Substitutions in a minibinder against SecA

The target is preprotein translocase subunit SecA from Bacteroidota.

Target sequence: MLENSCYCCSGKAFEICCQPFLRGNRTPLIPEELMRSRYTAYVLANVDYLLETTLPSKRELYSRREIERWAKNSHWQKLEIIETEENIVMFKAYYRDKKLRPFVHYERSVFEQQEGKWYYADGTIIE

Starting binder sequence: MSERNRRRAERIFRRLLRERGARGSIPVAAMHGALIDELGDDPDFAEIVAEVERLQREYVAAVRAQ

Predicted structure:
């Protein structure tokens, strides 16, 4: 990779933005940090990280295959944080599929804190 | 959008909701992964995805209004 910028579009270098979270060297302190690291995990198809950061009681609702299919069949282009408030992050993820068809995933994500750690709990698709 | 594709999207949405829709919504990654598996090469894929997303938004809104 020729650019030092993080995949999550924060403007920070990867090694001081999402990489420490993905490696387990740091734990996200706020929902936005977790959201950015999860987006980066989709870019890198890091399914383990996506499941580990999903609320434990909700992990059974996911298939590893389904997560991997979306992550690997998408050319992730940009993450845009629209709004953050307490345990809510609203964001747009821009991507293209394998046929280069453009998509905008606009989501209102709910995060929950358990035992001092933030987890992704739920998401509602926004127009 | 054709009525055929609307019915296709409705069938898929109802199935996913039944299988994965704990407490009112389908997990986003599960929905997209399943749609890619079922319809990824379909020329109407983007249209059907948009309609499934619309159905989920409509369903969630209806549940919250109760």
């Amino acid at each position: 990779m020729l650019e030092n910028s993080c995949y999550c579009c924060s403007g920070k270098a990867f090694e001081i933005c999402c990489q420490p979270f993905l490696r387990g060297n740091r734990t996200p302190l706020i929902p936005e940090e977790l959201m950015r690291s999860r987006y980066t995990a989709y870019v890198l198809a890091n399914v383990d990280y996506l499941l580990e950061t999903t609320l434990p009681s909700k992990r059974e609702l996911y298939s590893r295959r389904e997560i991997e299919r979306w992550a690997k069949n998408s050319h992730w282009q940009k993450l845009e944080i629209i709004e953050t408030e307490e345990n809510i992050v609203m964001f747009k993820a821009y991507y293209r599929d394998k046929k280069l068809r453009p998509f905008v995933h606009y989501e209102r994500s709910v995060f929950e804190q358990q035992e001092g750690k933030w987890y992704y709990a739920d998401g509602t698709i926004i127009e | 959008m054709s009525e055929r594709n609307r019915r296709r999207a409705e069938r898929i949405f109802r199935r996913l909701l039944r299988e994965r829709g704990a407490r009112g919504s389908i997990p986003v990654a599960a929905m997209h992964g399943a749609l890619i598996d079922e319809l990824g090469d379909d020329p109407d894929f983007a249209e059907i995805v948009a309609e499934v997303e619309r159905l989920q938004r409509e369903y969630v809104a209806a549940v919250r209004a109760q």

Every structure and binding outcome described here is a computational prediction, not a measurement.

Binder Arg20 forms a salt bridge with target Glu66, and binder Met31 rests on target Ile125. Does R20N/M31H make the starting design a weaker binder?

Result: Yes, it is predicted to be far weaker. No reliable bound arrangement emerges, so contacts cannot show which substitution is responsible.

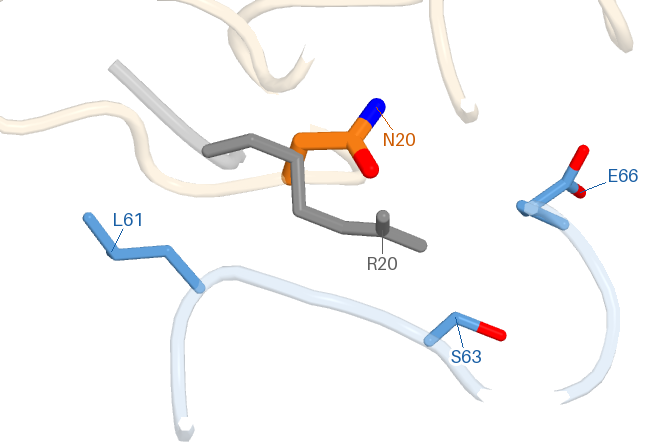
R20N near target Leu61, Ser63 and Glu66, with the old side chain gray, the new one orange and target residues blue. Each close-up shows one of several predicted models, with close polar atoms joined by dashes; some don't hold up in repeat predictions, and the text doesn't count them.

Suppose R20V/V60I replaces the same arginine along with Val60, which grazes target Thr124. What happens to binding?

Result: Probably little change. Binder Val20 only brushes target Leu61, and binder Ile60 still grazes target Thr124. The salt bridge appears dispensable.

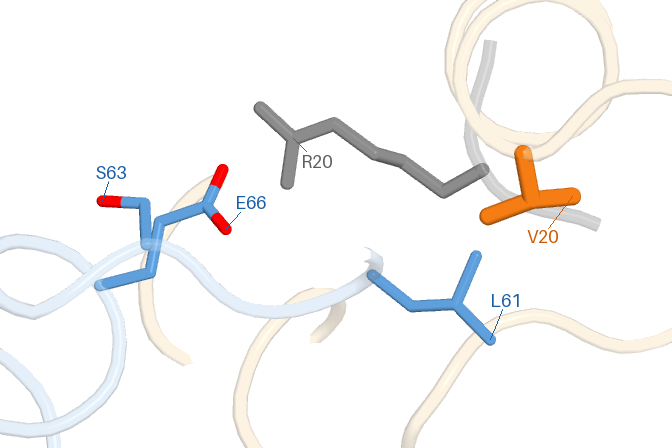
R20V near target Leu61, Ser63 and Glu66.

Glu53, in the binder's third helix, lies against target Ile125. Is it true that the E53I variant binds more poorly than the best design so far?

Result: Yes, weaker binding is predicted. The isoleucine keeps that contact, but binder Arg57 loses target Glu127, which may explain the cost.

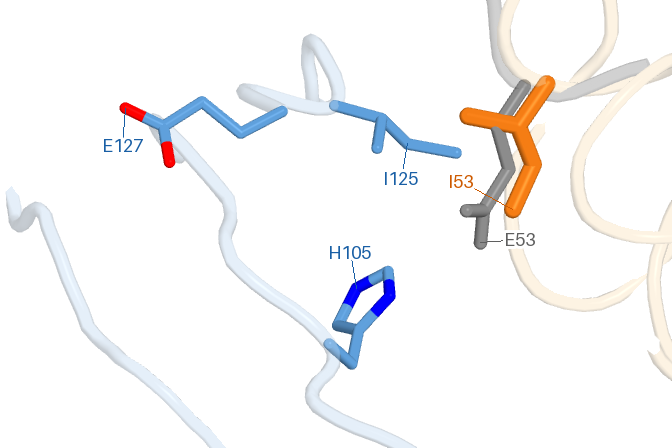
E53I with target His105, Ile125 and Glu127.

In the binder's second helix, Val28 touches target Trp70, His105 and Ile125, while His32 shares that tryptophan. Is V28L/H32L a gain, a loss or a wash?

Result: A predicted loss. Binder Leu32 stays on target Trp70, but binder Leu28 leaves it and adds target Glu107, Gly123 and Thr124. Wider contact need not mean better fit, though either substitution could be at fault.

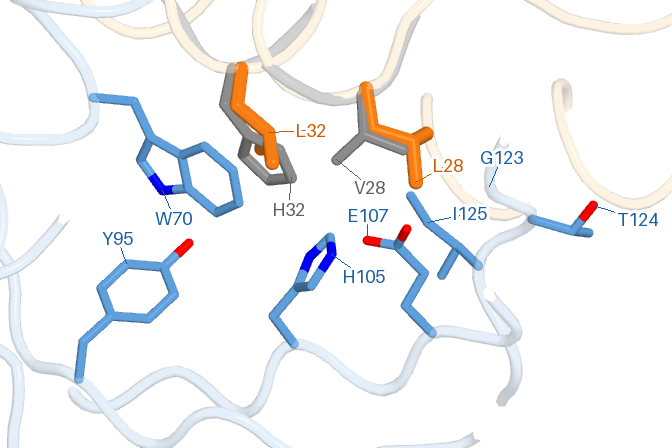
V28L/H32L among target residues including Trp70, His105 and Ile125.

Binder Asp37 forms salt bridges with target Arg65 and Arg69, and the backbone of binder Asp42 hydrogen-bonds to target Arg101. Would the D37E/D42P variant lose grip?

Result: Yes, its modelled grip loosens greatly. The glutamate pairs only with target Arg65. The proline keeps the backbone bond, but binder Gly40 loses its own to target Arg101, perhaps because the loop shifts.

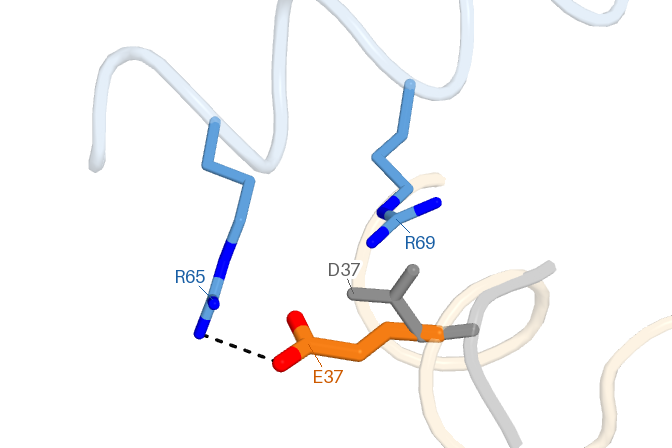
D37E with target Arg65 and Arg69.

Binder Ala30 lightly touches target Leu61 and Glu66, while binder Phe45 sits against target Arg101 and Phe103. Which direction does binding move with A30L/F45I?

Result: Sharply downward, in the prediction. Binder Leu30 meets target Glu66, but binder Ile45 only skims target Asp97 and Arg101. Lost aromatic packing is a plausible cause, though it is not tested alone.

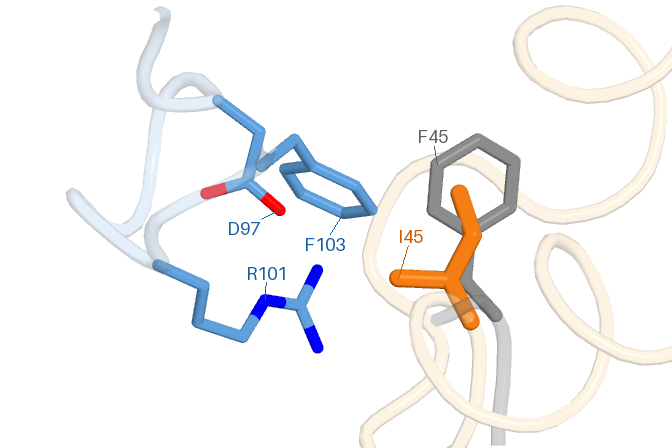
F45I with target Asp97, Arg101 and Phe103.

Binder His32 leans on target Trp70. Does H32I alone weaken binding?

Result: Yes, the computed binding is weaker. Isoleucine still touches the tryptophan, as leucine does in V28L/H32L, which suggests that a flat ring suits this spot better than an aliphatic side chain.

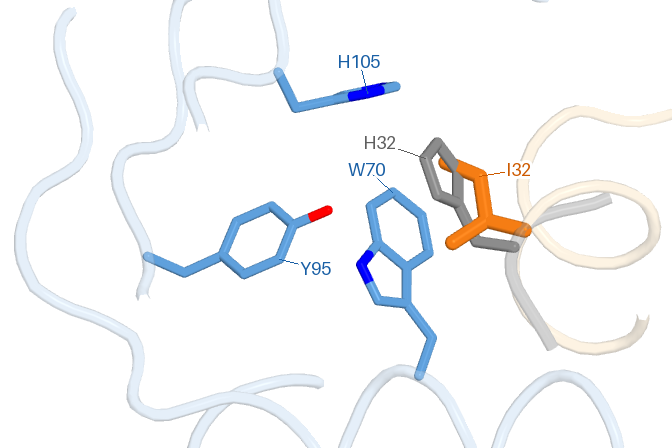
H32I with target Trp70, Tyr95 and His105.

Binder Ala29 nestles against target Tyr62 and Trp70. Suppose A29K is introduced: what happens to binding?

Result: It is expected to weaken greatly. The lysine gains a salt bridge to target Glu107, a hydrogen bond to target Tyr120 and contact with target Tyr42, yet binder Val28 loses target Trp70. Fitting a long, charged chain among these rings probably costs more than it returns.

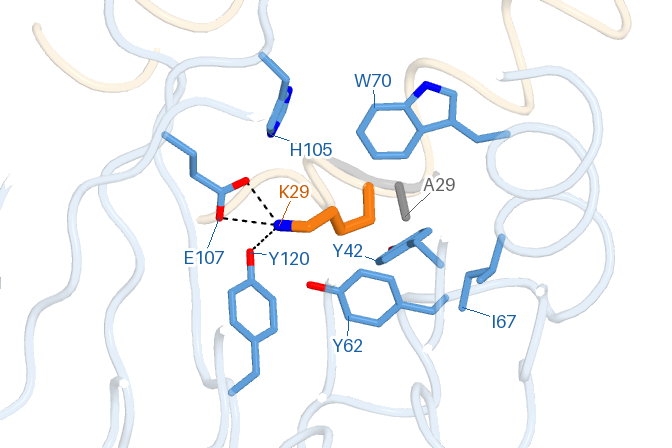
A29K among target residues including Tyr42, Trp70, Glu107 and Tyr120.

V28H/A30D replaces the valine on target Trp70, His105 and Ile125 and the alanine beside target Leu61 and Glu66. Does this variant bind more poorly than the best design so far?

Result: Yes, according to the prediction. Binder His28 hydrogen-bonds to the backbone of target Gly123 but leaves the tryptophan, and binder Asp30 bonds to the backbone of target Ser63. Lost nonpolar packing may outweigh the new bonds.

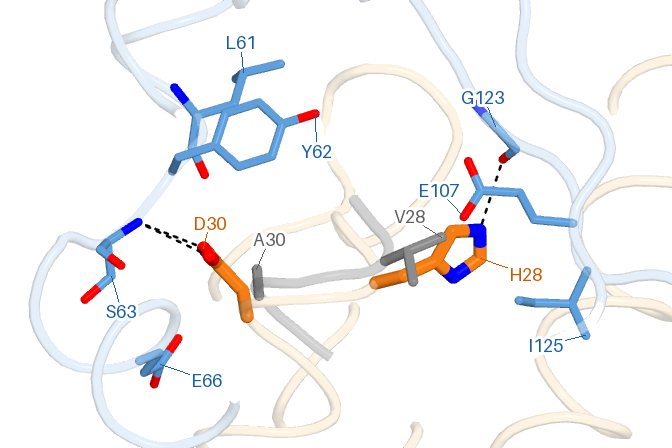
V28H/A30D with target residues including Ser63, Gly123 and Ile125.

Binder Arg57 lies along the target's last residues, Ile125, Ile126 and Glu127. Is R57Y a gain, a loss or a wash?

Result: A computed loss. Tyrosine retains only a faint contact with target Ile125. A flexible, positive side chain probably follows this acidic chain end better than a rigid ring.

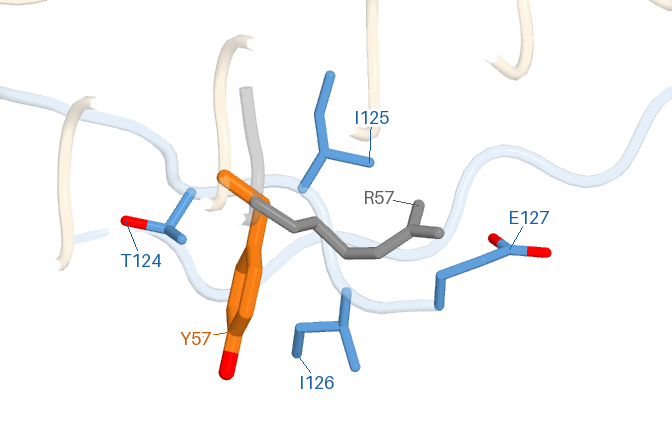
R57Y with target Thr124 through Glu127.

Binder Ile36 presses against target Arg69, Trp70 and Asn73. Would I36E cost the binder some grip?

Result: Yes, its predicted grip is much looser. The glutamate keeps only target Asn73 and forms no salt bridge with the arginine, so this site seems to need nonpolar packing.

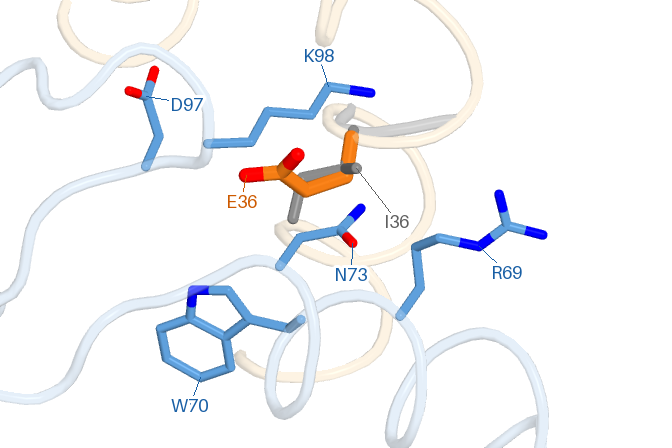
I36E with target residues including Arg69, Trp70 and Asn73.

Binder Gln56 just reaches target Ile125. Which way does binding move with Q56M?

Result: It stays about flat in the prediction, and the starting design remains the best so far. Methionine makes the same marginal contact, probably too little for its nonpolar character to matter.

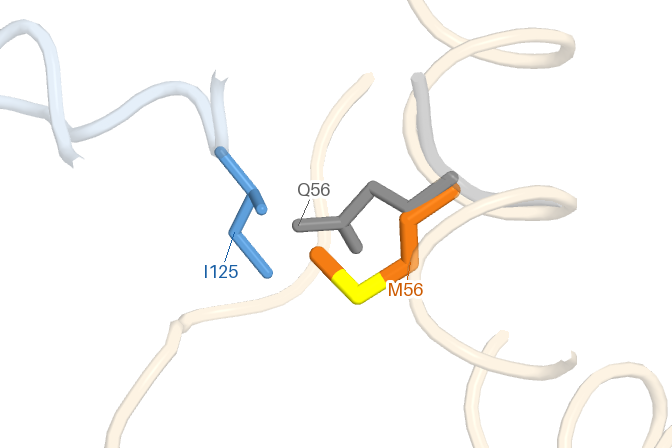
Q56M beside target Ile125.

Binder Ala30 makes only glancing contact with target Leu61 and Glu66. Does A30D alone make a weaker binder?

Result: No, a stronger one is predicted, and A30D is carried forward. The aspartate fits against target Tyr62, Ser63 and Glu66 and hydrogen-bonds to the serine's backbone, which likely anchors the binder's second helix. This points to V28H as the liability in V28H/A30D.

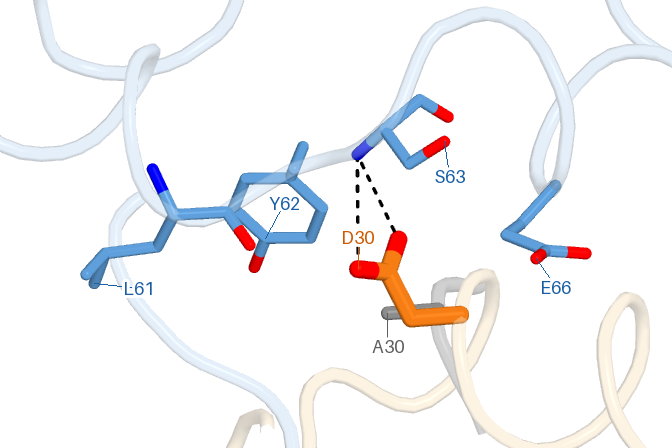
A30D with target Leu61, Tyr62, Ser63 and Glu66.

Arg8, in the binder's first helix, has no lasting contact with the target. Suppose R8L is added to the A30D design: what happens?

Result: Binding is expected to weaken. Leucine makes no steady contact either, and binder Val28 loses target His105. The contacts offer no direct explanation.

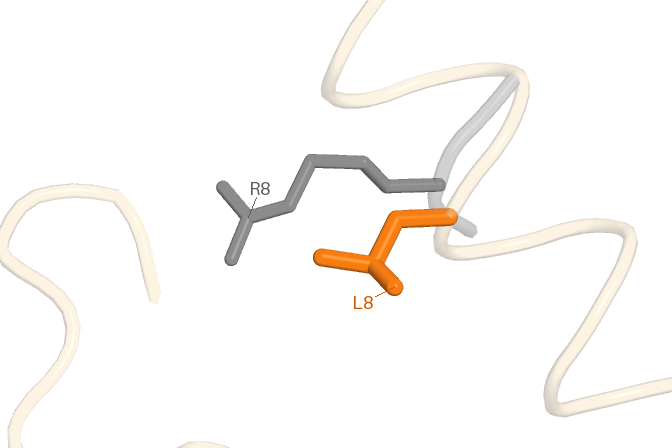
R8L, with no target residue close enough to be drawn.

Leu16, in the same binder helix, also lacks a steady target contact. Is it true that L16A binds more poorly than the best design so far?

Result: Yes, far more poorly, as modelled. The alanine does not engage the target, but contacts shift elsewhere, with binder Ala29 losing target Ile67. The leucine may support the binder's own fold.

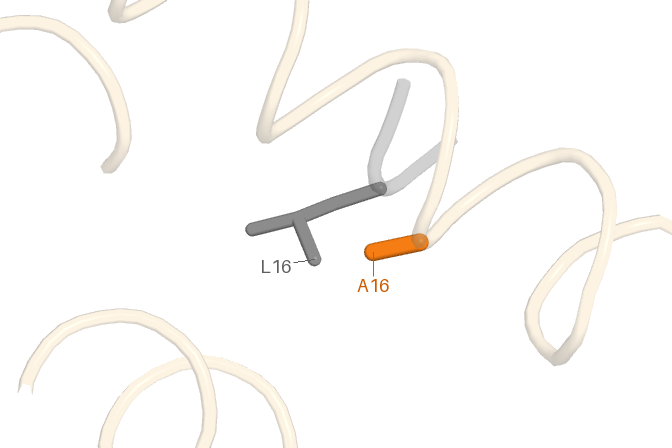
L16A, with no target residue close enough to be drawn.

Ala46, in the binder's third helix, touches target Phe103. Is A46L a gain, a loss or a wash?

Result: A large predicted loss, although leucine reaches both target Arg101 and Phe103. The contacts do not account for this, but the side chain may be too bulky.

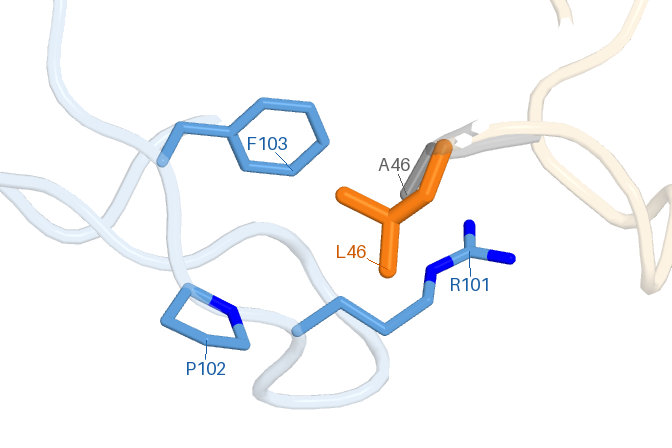
A46L with target Arg101, Pro102 and Phe103.

Binder Val28 sits among target Trp70, His105 and Ile125, and binder Gln56 grazes the last of these. Would the V28S/Q56W variant lose grip?

Result: Yes, its computed grip loosens greatly. Both new residues rest only on target Ile125, which binder Met31 now leaves. Loss of valine's packing would fit the other variants at position 28, though Q56W may contribute.

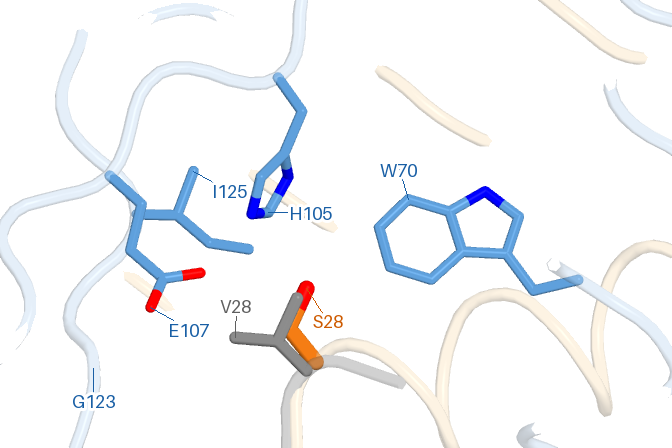
V28S with target residues including Trp70, His105 and Ile125.

Binder Asp37 pairs with target Arg65 and Arg69 but lies near the like-charged target Glu66, and binder Ala46 touches target Phe103. Which direction does binding move with D37A/A46P?

Result: Upward, in the prediction, and both substitutions are kept. Binder Ala37 rests on target Arg69, binder Pro46 meets target Arg101 and Phe103, and binder Arg57 gains a hydrogen bond to the backbone of target Glu127. Relief from charge repulsion may help, as may proline's compact ring, but neither substitution is tested alone.

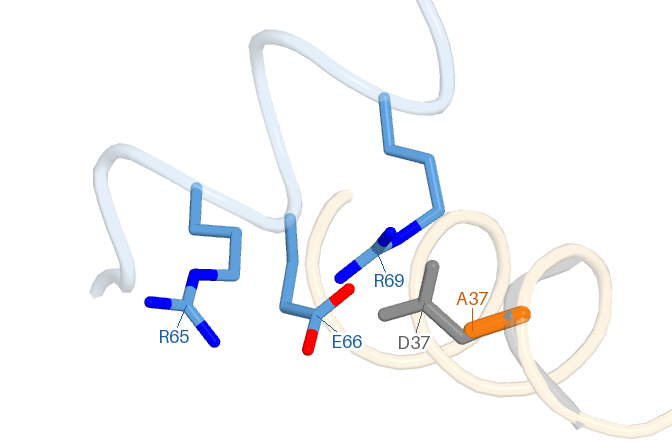
D37A with target Arg65, Glu66 and Arg69.

The best design overall carries A30D/D37A/A46P: MSERNRRRAERIFRRLLRERGARGSIPVADMHGALIAELGDDPDFPEIVAEVERLQREYVAAVRAQ

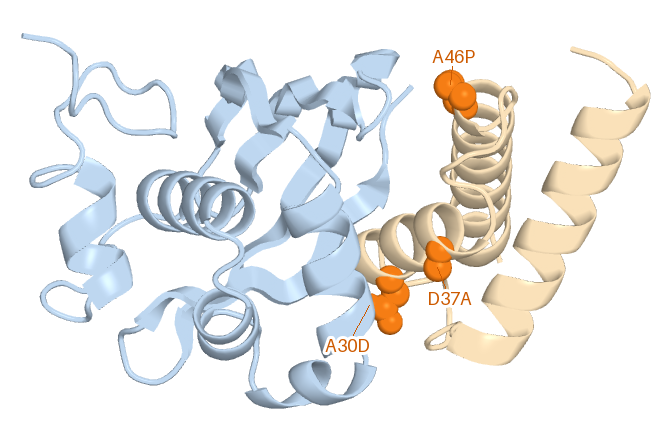
The final complex, with the target pale blue, the binder pale orange and the side chains changed by A30D/D37A/A46P as orange spheres.

The predictions favor a binder whose second helix fits closely around target Trp70, using nonpolar Val28 and Ile36, small Ala29 and the ring of His32. Alongside them, binder Asp30 bonds to the backbone of target Ser63. In the third helix they favor aromatic Phe45 and a compact residue at 46 against target Arg101 and Phe103, with binder Glu53 and Arg57 retained at target Ile125. Binder Pro46 and Ala37 are supported only as a pair.

The predictions disfavor lysine at binder position 29, glutamate at 36, leucine at 46 and the variants that pull position 28 off target Trp70. They also argue for keeping binder Arg8 and Leu16, although neither steadily touches the target. The salt bridges at binder positions 20 and 37 appear dispensable, and extra contacts alone are a poor guide to predicted binding.